Fitting a nanobody to a YdhG-like domain

A phenylalanine on a short helix lay at the heart of this site, with alanines and a leucine nearby and charged residues around the rim. The target was a YdhG-like domain-containing protein from Bacteroidota, and the binder was a nanobody. Every structure and binding outcome described here was computed, and none was measured.

Target sequence: MAELKTKPENVDIKAFIDALPDEQRDDCNYLLKTMQKITGEKPEFWTGGMIGFGRYTYQGKTCSGEWFPLGFSPRKNYLSIYLLGYIDESDPLLTNLGKFKAGKGCLNIKRLSDIDKPVLEQIIKNNNKK

Starting nanobody: QVQLQESGGGLVQPGGSLRLSCTASESLNNILVMGWYRQISGKERELVARILLFTDITDYSDSVKGRFTITRDNTKNTVYLQMNSLKRGDTAVYYCNALRARRGNNEDIWGQGTQVTVSS

Residues were numbered sequentially along each chain, without an antibody numbering scheme. The binder approached the target's F16 with CDR1 and CDR2, while CDR3 lay near the target's D12. Each step mutated the best binder so far, called the parent.

The first step combined F54→E and R103→K. In CDR2, F54 had rested against target V11 and F45; in CDR3, R103 had sat near the like charge of target K42. Predicted affinity rose, and the variant became the parent. E54 still touched F45 and hydrogen-bonded to the backbone of G48, though it lay near the acidic E9. K103 only grazed N10, V11 and D12. Elsewhere, binder L52, I57 and D59 gained contact with target F16, L20 and P21, respectively. The hydrogen bond, relief from repulsion and closer seating may all have contributed.

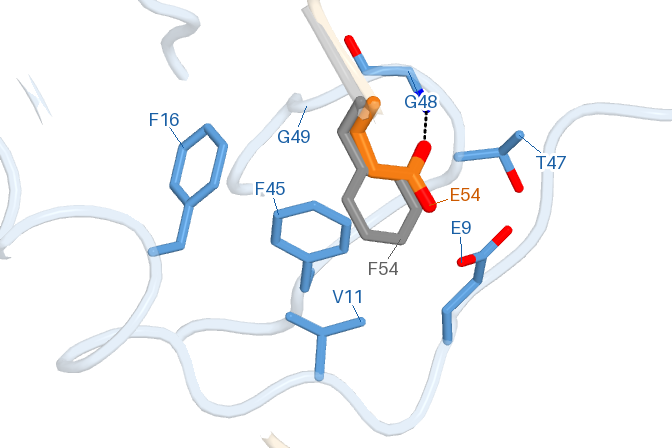
F54→E near target E9, F45 and G48, with the old side chain gray, the new one orange and target residues blue. Throughout, dashed lines are the polar contacts of just the one model drawn; the text counts only contacts that most of the models share.

Next came R50→Y and N106→I. R50 in CDR2 had touched target A19 and hydrogen-bonded to its backbone, close to the positive R25, while N106 in CDR3 had hydrogen-bonded to D12. In the model, the pair appeared to leave the binder far worse at binding, and it was dropped. No reliable pose emerged. Isoleucine's side chain cannot hydrogen-bond, and a rigid tyrosine may have been unable to reach the backbone as arginine had.

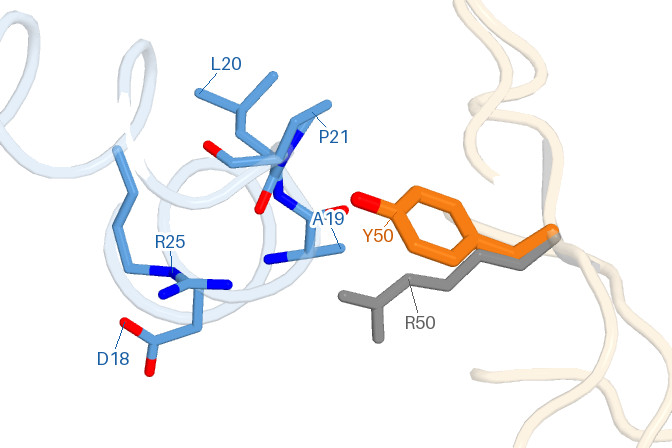
R50→Y, laid onto the parent's pose, near target A19 and R25.

R50→Q and N106→D altered the same links to A19 and D12. They left a much weaker predicted binder, with no dependable placement, and the parent stayed. Glutamine may have been too short for A19, and aspartate would have brought a negative charge toward D12.

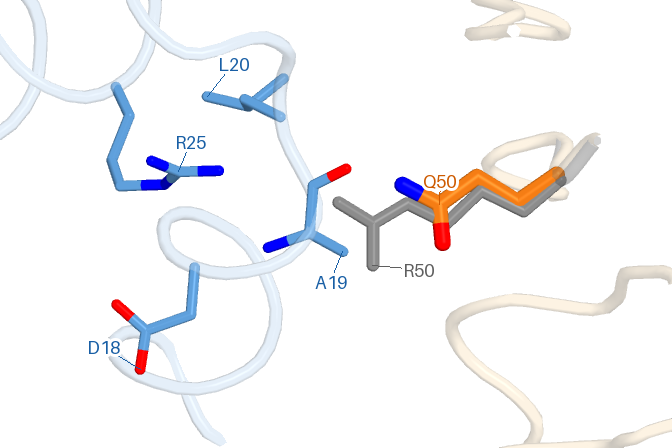
R50→Q, laid onto the parent's pose, near target A19 and R25.

The following step made D59→Q in CDR2 and A101→N in CDR3. D59 had leaned on target P21, and A101 had shared a backbone-to-backbone hydrogen bond with D12. The mutations were expected to lower affinity sharply and were discarded. The binder's position became uncertain. A backbone bond needs no particular side chain, but the larger asparagine may have crowded this close approach.

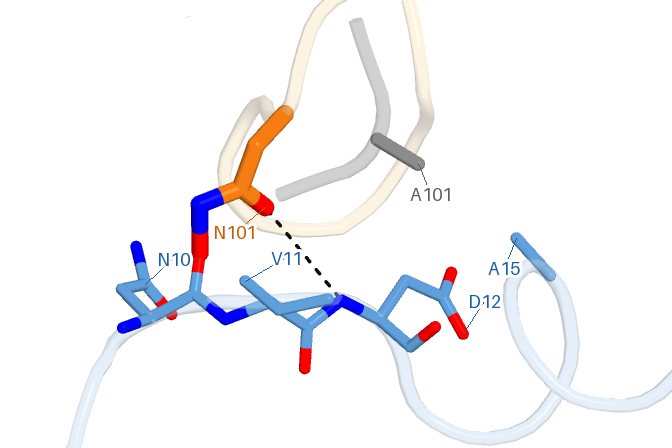
A101→N near target N10, V11, D12 and A15.

I57→P was then paired with D59→E. I57 in CDR2 had nestled among target L20, P21, P74 and R75, with D59 also on P21. The pair likely disfavored complex formation strongly and was not kept. The model found no convincing arrangement. Proline has less reach than isoleucine and constrains the backbone, either of which could have disturbed this patch.

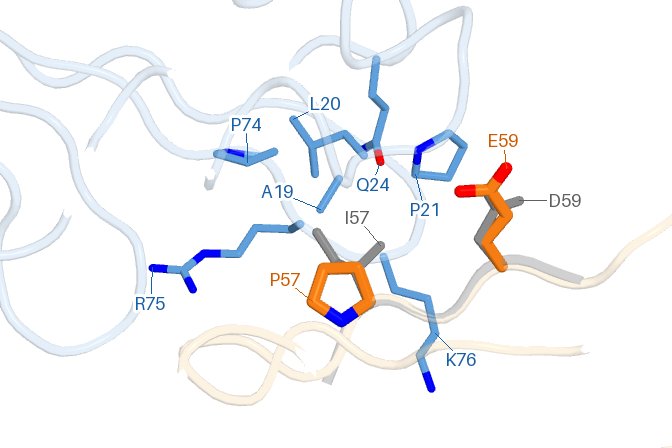
I57→P and D59→E, laid onto the parent's pose, near target L20, P21, P74 and R75.

T55→G and R102→N changed a CDR2 residue that had lain against target F16 and a CDR3 residue that had brushed N10 and D12. They were predicted to be highly unfavorable for binding, so the parent stood. No trustworthy complex was obtained. Glycine plausibly uncovered part of F16 and loosened the loop.

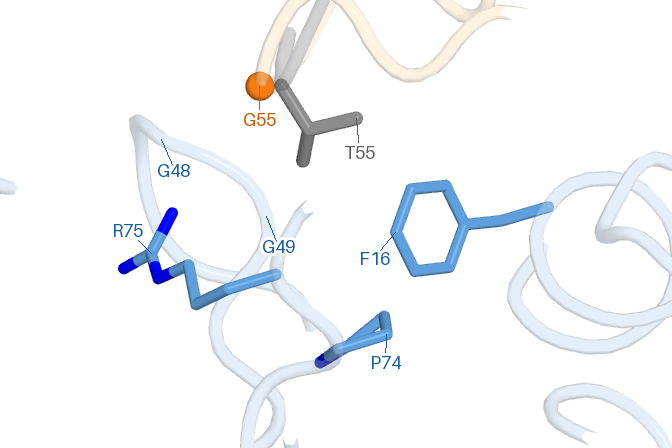
T55→G, laid onto the parent's pose, near target F16, G48 and G49.

The binder was next modified through L52→M and A101→Y. L52 in CDR2 had contacted target F16, A19 and L20, and A101 had held the backbone bond to D12. Computed affinity fell steeply, and the variant was set aside. Its pose was unresolved. Both replacements were longer than the originals and may have lacked room.

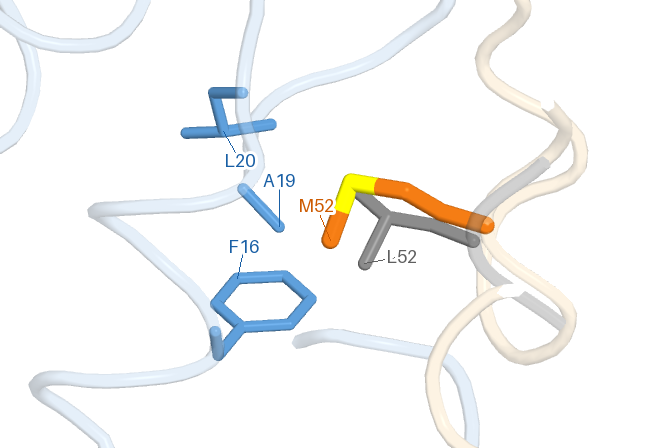
L52→M near target F16, A19 and L20.

L52→F revisited that hydrophobic patch, together with K103→A, where lysine had lightly touched target N10, V11 and D12. The modelled binder appeared far worse at binding and was rejected. It could not be placed with confidence. A ring at position 52 may have held the helix away, although an effect of losing the lysine could not be excluded.

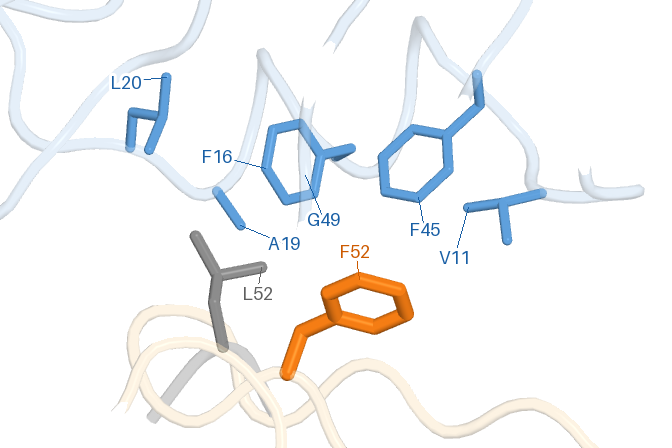
L52→F near target F16, A19 and L20.

Another step joined L52→Y, facing F16, A19 and L20, with R102→F, at the edge of N10 and D12. This left a far weaker predicted binder, and the parent was retained. Again there was no credible pose. Crowding at position 52 would fit this result as well, though the new ring in CDR3 may have shared responsibility.

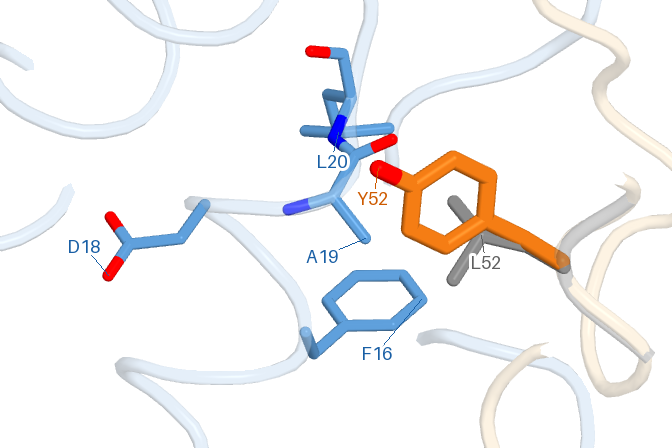
L52→Y, laid onto the parent's pose, near target F16, A19 and L20.

R50→K and L52→V changed the arginine bonded to the A19 backbone and the leucine on F16, A19 and L20. They were expected to raise affinity, and the variant became the parent. K50 preserved the hydrogen bond without lying close to target R25. V52 kept F16 and A19 but gave up L20. The binder thus seemed to benefit from less repulsion, a more compact fit, or both.

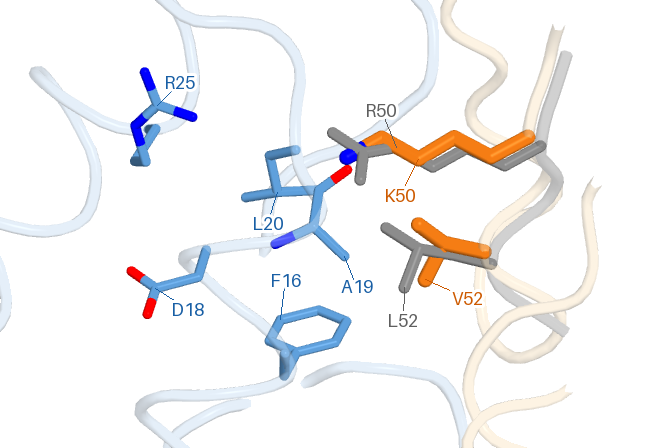
R50→K and L52→V near target F16, A19, L20 and R25.

On this parent, T55→V and N106→R replaced the threonine on target F16 and the asparagine bonded to D12. The pair likely favored complex formation and was carried forward. V55 touched G49 as well as F16, and binder E54 settled against G48. R106 formed a salt bridge with D12 and lay against A15, though near the positive K14. Valine has threonine's shape without the hydroxyl, which probably suited the aromatic neighbor, while arginine complemented the acid.

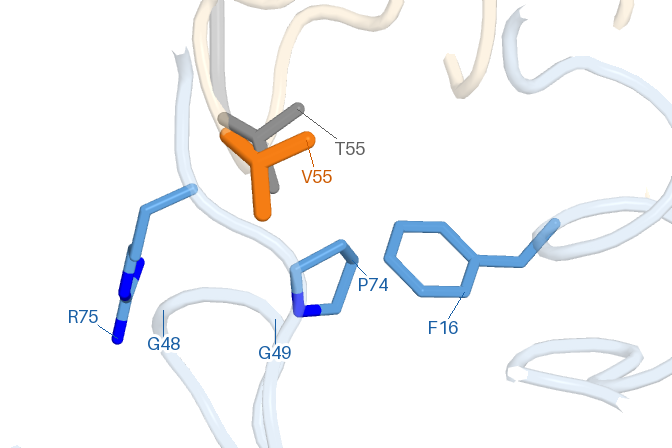
T55→V near target F16, G48 and G49.

L32→F was then tried with D56→G. L32 in CDR1 had pressed against target A15 and F16, while D56 in CDR2 had scarcely reached K76. The mutations were predicted to be very unfavorable for binding and were not adopted. F32 kept the old contacts and added V11, G56 made no lasting contact, and binder R106 no longer lay near K14. These contacts did not explain the loss, though glycine might have made CDR2 too flexible.

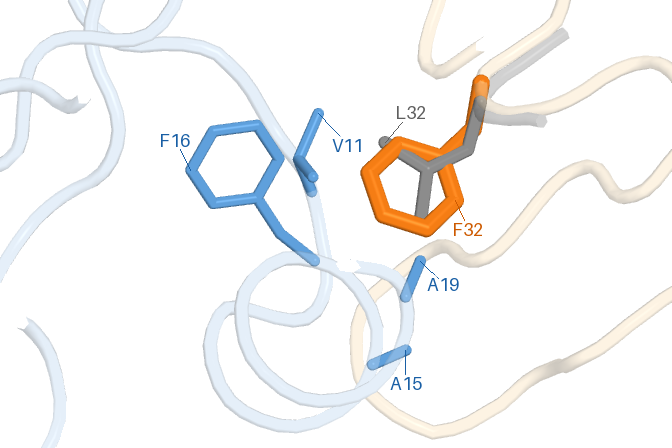
L32→F near target V11, A15 and F16.

L32→F, again at A15 and F16, was also combined with K50→V, which replaced the lysine bonded to A19. Predicted affinity dropped greatly, and the parent remained. No reliable binding mode was found. Valine could not supply the side-chain hydrogen bond, and the ring may have fitted poorly against the helix.

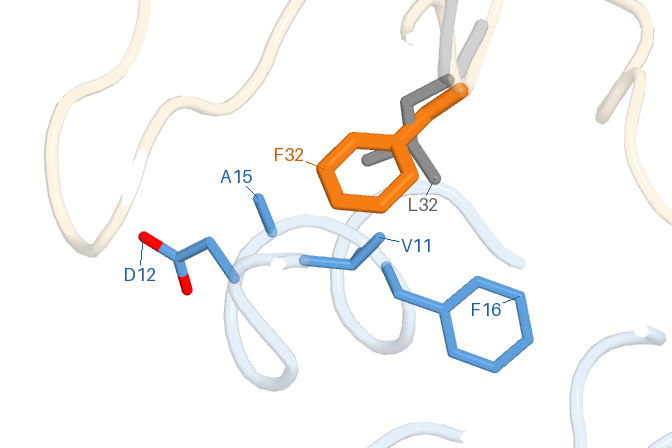
L32→F, laid onto the parent's pose, near target V11, A15 and F16.

I57→V and R102→H followed. I57 had spanned target L20, P21, P74 and R75, and R102 had skimmed N10, V11 and D12. In the model, the binder appeared much worse at binding, so both mutations were dropped. V57 retained L20 and P21 but lost P74 and R75. H102 hydrogen-bonded to the N10 backbone, while binder K103 lost a backbone hydrogen bond it had been making to N10. With one bond merely exchanged for another, valine's shorter reach was a plausible cause.

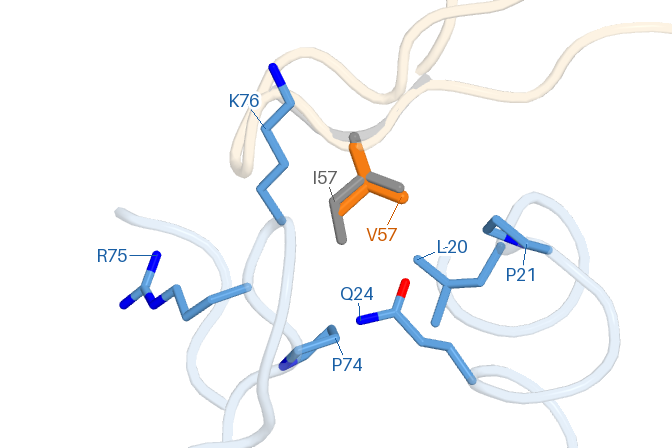
I57→V near target L20, P21, P74 and R75.

L32→H and I57→P altered the contacts with A15 and F16 and with the patch around P21 and P74. They left a far weaker predicted binder, lacking a dependable pose, and were discarded. Histidine brought polarity to a hydrophobic surface, and proline may again have failed to fill isoleucine's place.

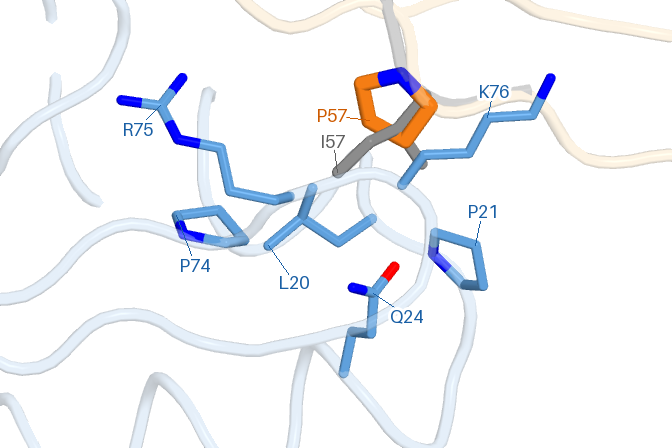
I57→P, laid onto the parent's pose, near target L20, P21, P74 and R75.

The best design overall carried R50→K, L52→V, F54→E, T55→V, R103→K and N106→R. It was predicted to bind far better than the starting nanobody, with a confidently modelled interface.

Final nanobody: QVQLQESGGGLVQPGGSLRLSCTASESLNNILVMGWYRQISGKERELVAKIVLEVDITDYSDSVKGRFTITRDNTKNTVYLQMNSLKRGDTAVYYCNALRARKGNREDIWGQGTQVTVSS

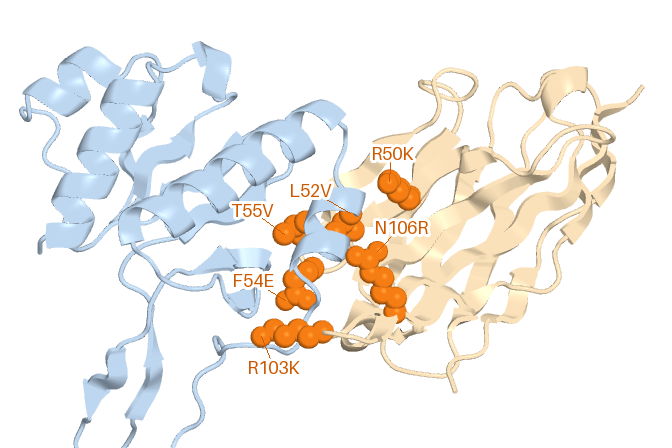
The final complex, with the target pale blue, the binder pale orange and side chains that differ from the start as orange spheres.

Because mutations came in pairs, the preference at any one position remained an inference. The predictions favored modest aliphatic side chains around target F16, namely binder L32, V52 and V55, with I57 reaching from L20 and P21 to P74 and R75, and D59 beside P21. Around this core they favored specific polar partners: K50 for the A19 backbone, E54 for the G48 backbone and R106 for the D12 carboxylate, with the backbones of A101 and K103 bonding to D12 and N10. They argued against rings at binder positions 32 and 52, longer residues at 52 or 101, glycine at 55 or 56, proline or valine at 57, and replacements at 50 or 106 that could not keep the polar link to the target.